A tyrosine projecting from a loop marked the binding site on the target, an IMPACT family protein from Aggregatibacter actinomycetemcomitans. All structures and outcomes here were computed rather than measured, so every effect on binding is a prediction.

Target sequence: MAYLHYAVCCDYAQINELQTLCEQYAILNQAQGFQVDITLRLAIRPDKLARFQQALTERSVGQLVLNEIKN

Starting minibinder: SNIAEILGIDPRTVERIIDKLIRMLKREGLEEPLEIFVRSVEKAGSPEAVLGYFLIAFPELGDEVMRELDDEERDALRRLIRYYKRRLENNFQ

In silico complex, binder last:
């Protein structure tokens, strides 16, 4: 199964809900950085991307944005 | 979602830990960690999740605040940190 790769940046108030959404859509967390902000590298199944993007946008009121990562 | 309730941790115990952490950060003059933590707790729907992830990010602060906690508070904080570490690790591939 081929995965699409994205980065997302959030804060400590947002990480719990982001993690919950990742679990709901079977997103794989491949790397994380915890500093002032939190950065995650996500592997997303192509058939889950649109619904995950929609849920992320709705839950975060557009504050969390997926940034595509080229191989 | 209320992870403290799921783990059987009294929310008042979580509040006491948060208060002690804030007091410690103020006493040590750690302005940037203090601002990040307070802002995140005020903004969040789940203050126990902020506490857990913050101390995963800053484990030395966790070690320091543990010295000020009673036995119940230490147990609760260890359980919160372990829970959120496991969630991160379970999705990690």

That tyrosine, target Tyr12, lay against Ile36, Ser40, Val50 and Ala57 from helices 3 and 4 of the 93-residue binder. Nearby, binder Tyr53, Ala57 and Leu88 covered target Phe34. Binder Arg87 engaged a polar target helix, and the binder's C-terminus paired with a target strand at Asn29. Each variant was made from, and compared with, the best design so far, termed the template.

The variant with I22R and L25K scored above the starting design and became the template. Neither position, in helix 2 and the following loop, held a steady target contact before or after. Elsewhere, binder Phe58 reached target Tyr12, and binder Arg87 traded a backbone hydrogen bond to target Gln19 for packing against Glu23. The benefit was presumably indirect.

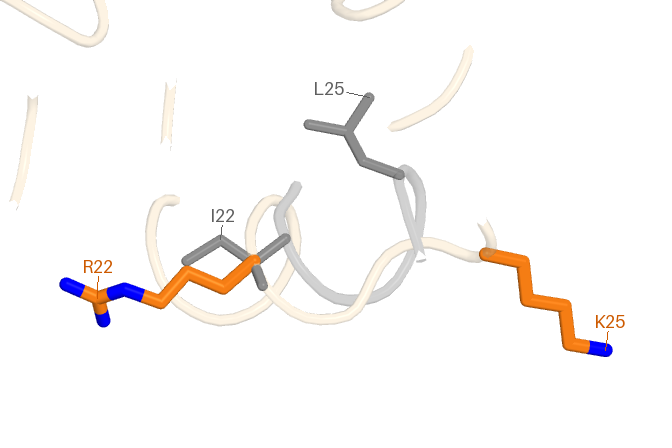
Binder swaps I22R and L25K, with old side chains gray and new ones orange; target residues, blue in close-ups, are too distant to appear. In every panel, a dashed line is a polar contact in that particular model; the discussion ignores those that don't recur across predictions.

With E32N and A49N, predicted affinity was far lower. Binder position 32 in helix 3 lost its glancing contact with target Val36, while Asn49 in helix 4 still met target Asn16. Binder Tyr53 left target Phe34, suggesting that the larger, polar residue at 49 may have disturbed neighboring packing.

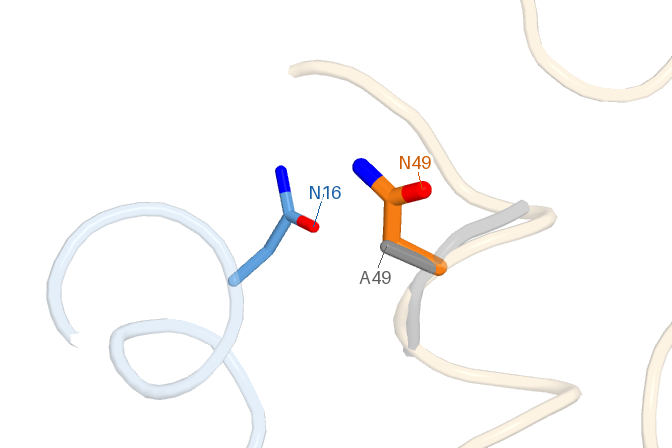
Binder swap A49N with target Asn16.

Swapping in A44I and F92T made the modelled interface deteriorate sharply. Both binder loop positions loosened: Ile44 only grazed target Ala13, and Thr92 lacked phenylalanine's packing against target Asn29 and Gln30, probably for want of its broad ring. Binder Val50 and Tyr53 also lost target Tyr12 and Phe34, respectively.

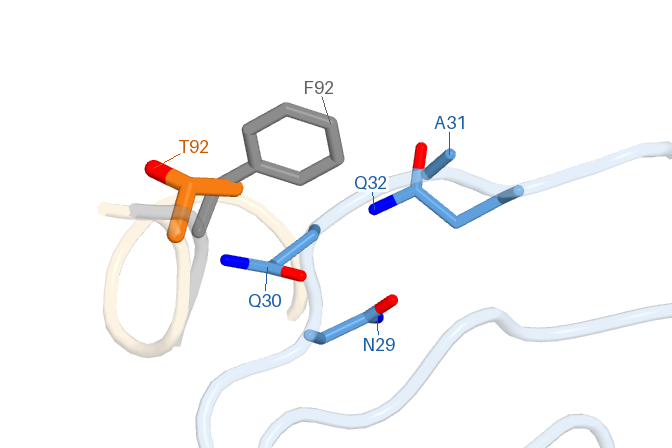
Binder swap F92T with target Asn29, Gln30, Ala31 and Gln32.

The A57I and N91Q variant scored far below the template and could not be placed reliably. Binder Ala57 had fitted against target Tyr12 and Phe34, and Asn91 in helix 6 had paired with the backbone of target Asn29. Isoleucine may have crowded the two rings, although neither swap was isolated.

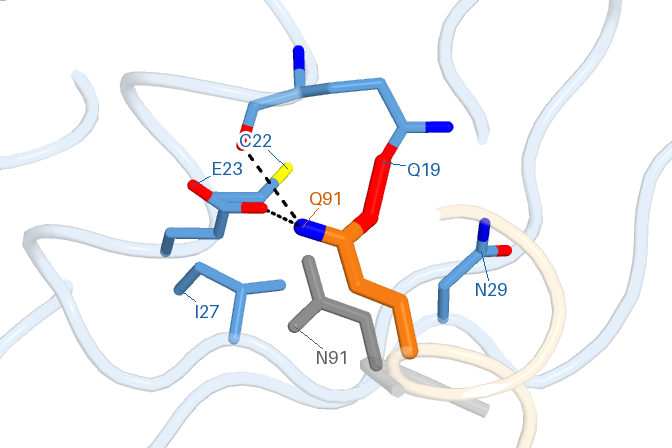
Binder swap N91Q with target Gln19, Glu23 and Asn29.

S40V with N91S was expected to give a much weaker binder. Yet binder Val40 still met target Tyr12 and Ala13, and Ser91 kept the backbone bond to target Asn29. Only the packing of binder Ile36 against target Tyr12 disappeared, which hardly explained so large a drop.

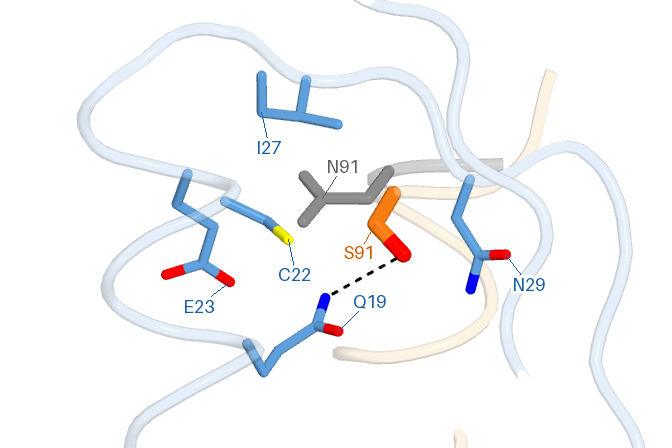
Binder swap N91S with target Gln19, Glu23 and Asn29.

Two helix 4 swaps, V50I and Y53H, lowered predicted affinity greatly. Binder position 50 shifted from target Tyr12 to Ala13. His53 kept target Ile15 and Phe34, lost Asn16, and gained Tyr12 and a hydrogen bond to Gln19. Those gains apparently could not offset wider loosening, as binder Ser40 and Phe58 left target Tyr12 and binder Ala44 left target Ala13.

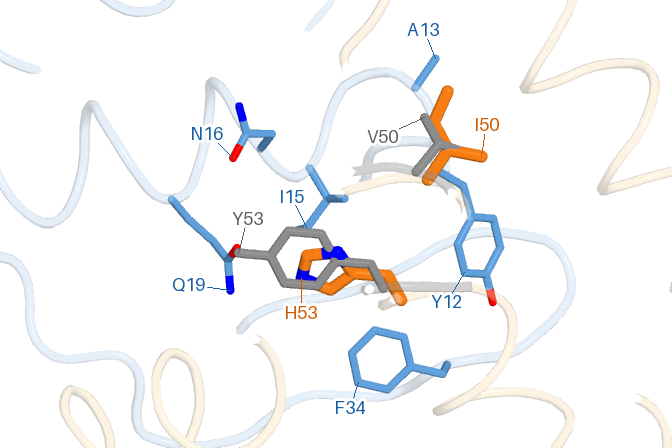
Binder swaps V50I and Y53H with target Tyr12, Ala13, Gln19 and Phe34.

In helix 6, L88S and N91T gave a variant that scored below the template. Binder Thr91 kept the backbone bond to target Asn29, adding a hydrogen bond to Gln19 and packing against Glu23. Binder Ser88, however, no longer covered target Phe34, and losing that nonpolar contact plausibly outweighed the additions.

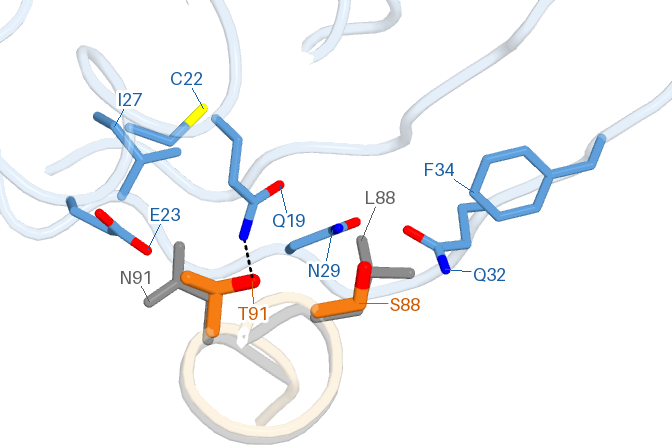
Binder swaps L88S and N91T with target Gln19, Glu23, Asn29 and Phe34.

After S40G and F58R, the modelled interface deteriorated severely, leaving no dependable binding geometry. Both original binder residues had touched target Tyr12, and Ser40 also Ala13. Glycine may have destabilized helix 3, or arginine may have been a poor substitute for the loop's aromatic ring.

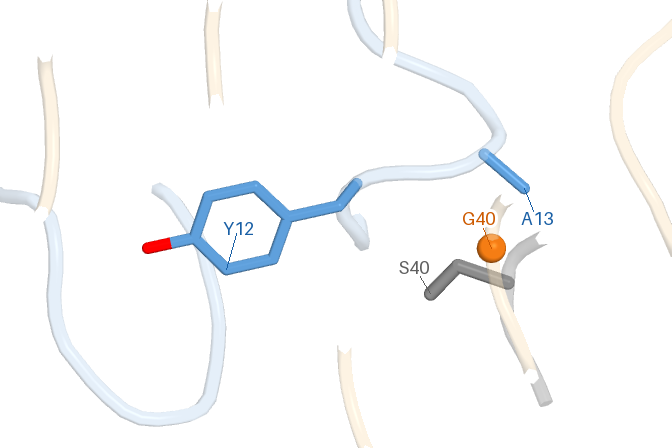
Binder swap S40G with target Tyr12 and Ala13.

G52A and A57D, both in helix 4, gave far lower predicted affinity and an uncertain placement. Binder Gly52 had made no lasting target contact, whereas Ala57 had adjoined target Tyr12 and Phe34. Burying a carboxylate against those rings would probably be costly.

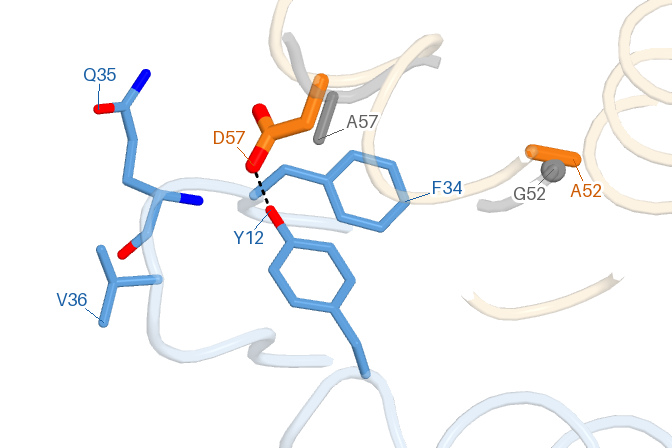
Binder swaps G52A and A57D with target Tyr12, Phe34, Gln35 and Val36.

The variant carrying A44K and Y53S was expected to be a far weaker binder, and no trustworthy complex emerged. Serine removed the binder ring that had spanned target Ile15, Asn16 and Phe34, while lysine put a long, charged chain where alanine had met target Ala13. Either could have been responsible.

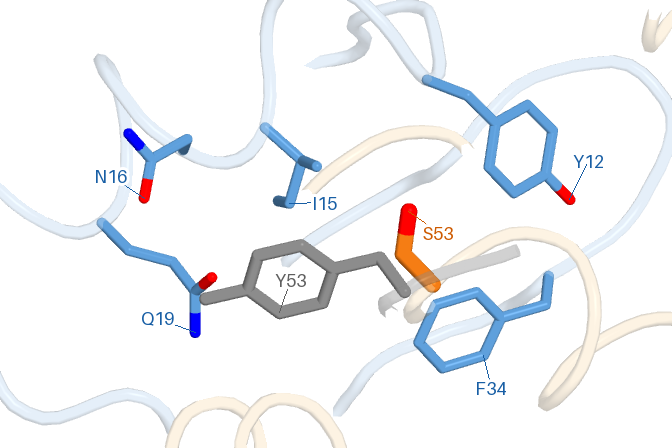
Binder swap Y53S with target Ile15, Asn16 and Phe34.

Combining S46Y with R87V lowered predicted affinity steeply. Binder loop position 46 merely brushed target Asn16 either way. Binder Arg87 had hydrogen-bonded to target Asn16 and Thr20, lain against Gln19 and formed a salt bridge with Glu23; valine only skimmed Glu23. Losing this polar network was the likelier cause, despite a new hydrogen bond from binder Asn91 to target Gln19.

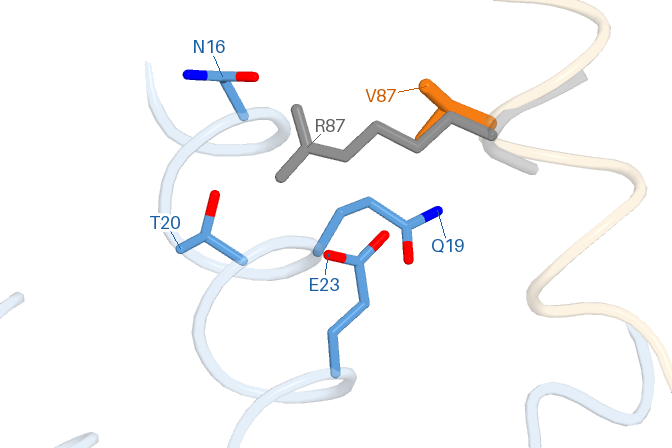
Binder swap R87V with target Asn16, Gln19, Thr20 and Glu23.

With E32L and A57G, the modelled interface improved, and this variant became the template. Binder Leu32, like the glutamate, only grazed target Val36, and Gly57 touched target Tyr12 and Phe34 more lightly than alanine had. Binder Arg87 regained its backbone bond to target Gln19, while binder Val50 eased off target Tyr12. Removing charge near a valine or giving the rings room might have helped, but the contacts did not settle it.

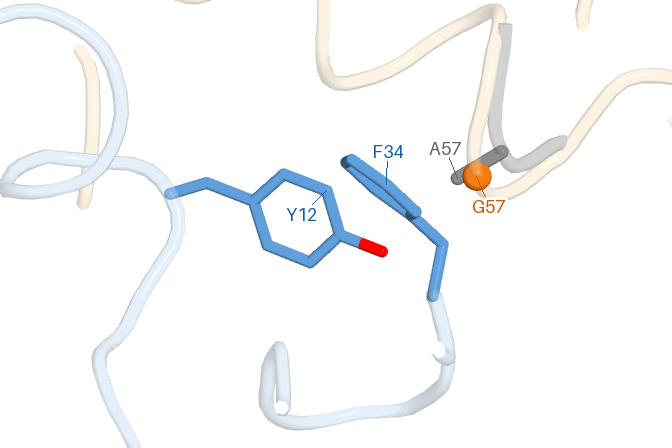
Binder swap A57G with target Tyr12 and Phe34.

A4L and D10S left predicted affinity essentially unchanged and were not retained. These positions, in helix 1 and the next loop, stayed off the interface. Binder Leu32 settled against target Val36, while binder Phe54 lost contact with target Tyr12.

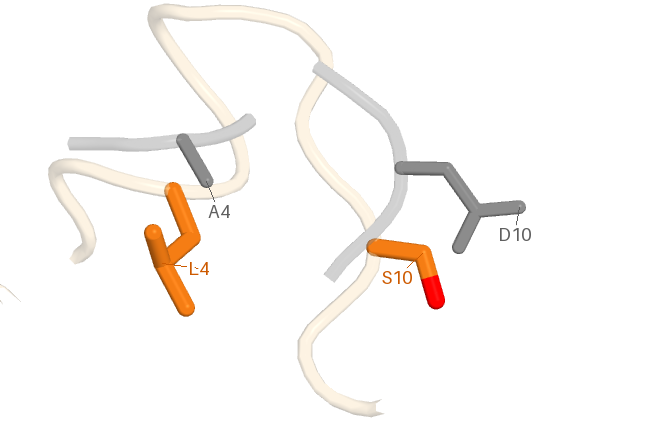
Binder swaps A4L and D10S, with no target residue near enough to draw.

The V50E and Y53E variant scored far below the template and had no reliable docked arrangement. Binder Val50 had lightly touched target Tyr12 and Ala13, and Tyr53 had covered target Ile15, Asn16 and Phe34. Two carboxylates were probably ill suited to this largely nonpolar patch.

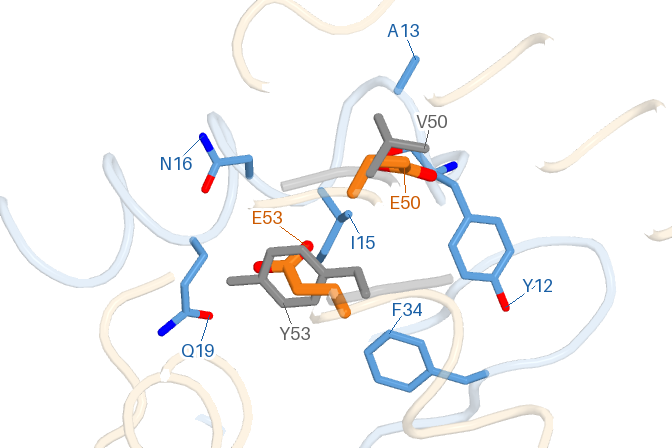
Binder swaps V50E and Y53E, laid onto the earlier design's pose, with target Tyr12, Ile15 and Phe34.

Predicted affinity was higher with L61I and R78E, and both swaps entered the template. Neither position, in helices 5 and 6, contacted the target steadily in either form. Binder Val50 returned to target Tyr12, while binder Arg87 lost packing against target Gln19 and Glu23 but kept its polar bonds. These shifts offered no clear explanation.

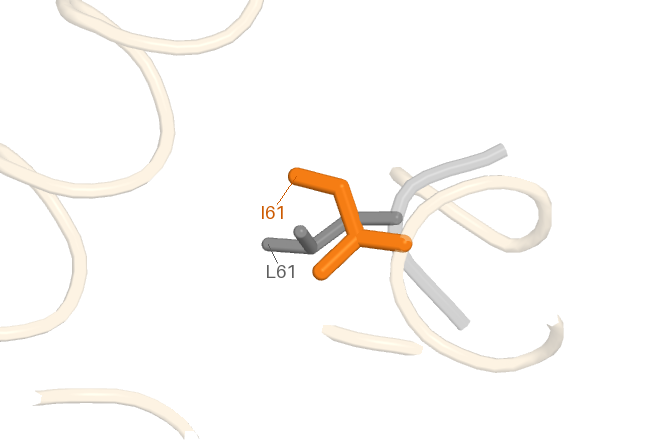
Binder swap L61I, with no target residue near enough to draw.

S40Y together with Y53I was expected to yield a much weaker binder, and its position on the target was unresolved. Tyrosine may have been too bulky where serine had met target Tyr12 and Ala13, and isoleucine probably could not reproduce the ring's reach across target Ile15, Asn16 and Phe34.

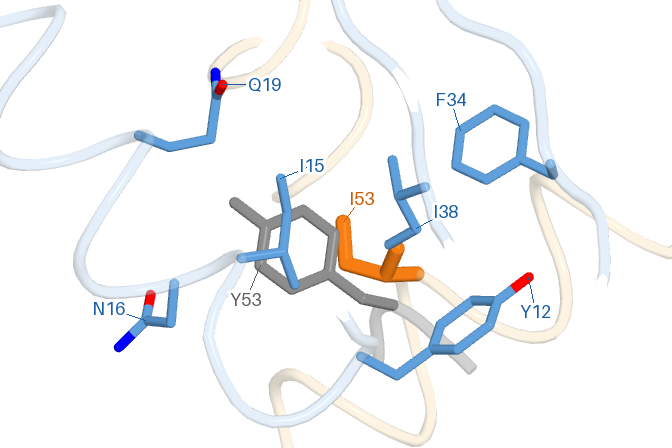
Binder swap Y53I with target Tyr12, Ile15, Asn16 and Phe34.

On introducing I36W and N91V, the modelled interface deteriorated markedly. Binder Trp36 kept target Val36 but lost Tyr12, and binder Ile56 took over from Tyr53 against target Phe34. Binder Val91 and Gln93 both lacked the backbone bonds to target Asn29, and Gln93 also left target Leu28, suggesting that the tail had peeled away.

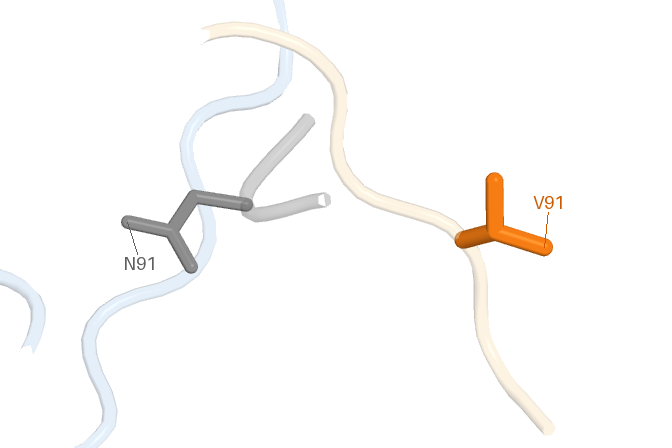
Binder swap N91V, with the old binder laid onto the new pose and no target residue near enough to draw.

The best design therefore carried I22R, L25K, E32L, A57G, L61I and R78E. It scored far above the start, and its interface was predicted with confidence.

Final sequence: SNIAEILGIDPRTVERIIDKLRRMKKREGLELPLEIFVRSVEKAGSPEAVLGYFLIGFPEIGDEVMRELDDEERDALERLIRYYKRRLENNFQ

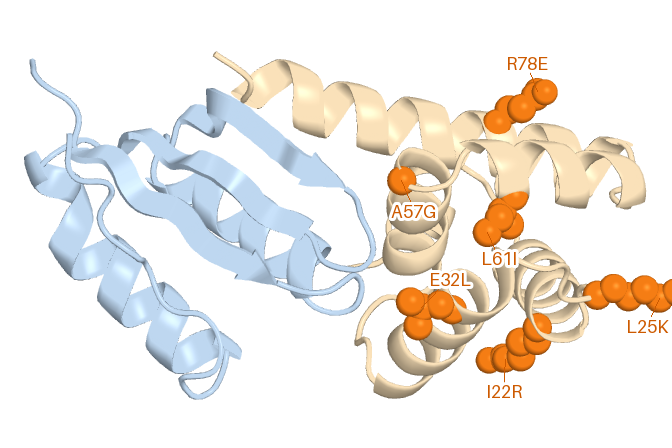
The final complex, with the target pale blue, the binder pale orange and side chains that differ from the start as orange spheres.

Overall, the predictions favored close, mostly nonpolar packing around the target's two aromatic residues. Binder Ile36, Val50, Phe58 and a small Ser40 surrounded target Tyr12, while an aromatic Tyr53 and an aliphatic Leu88 covered target Phe34. At the margins, binder Ala44 and Ala49 fitted against target Ala13 and Asn16, and binder Leu32 met target Val36. The favored designs also answered target Asp11 and Glu23 with the positive charges of Lys43 and Arg87, the latter hydrogen-bonding along the target helix. Their tail held the target strand through backbone bonds from Asn91 and Gln93 to Asn29, with the aromatic Phe92 between them.

Because swaps came in pairs, individual preferences remained inferences. The predictions disfavored bulk or charge at binder position 57, larger residues at 36, 44, 49 and 50, and every replacement tried for Ser40, Tyr53, Phe58, Arg87, Leu88, Asn91 and Phe92. They favored preserving those contacts, keeping position 57 very small, and making further changes at the rim or away from the interface.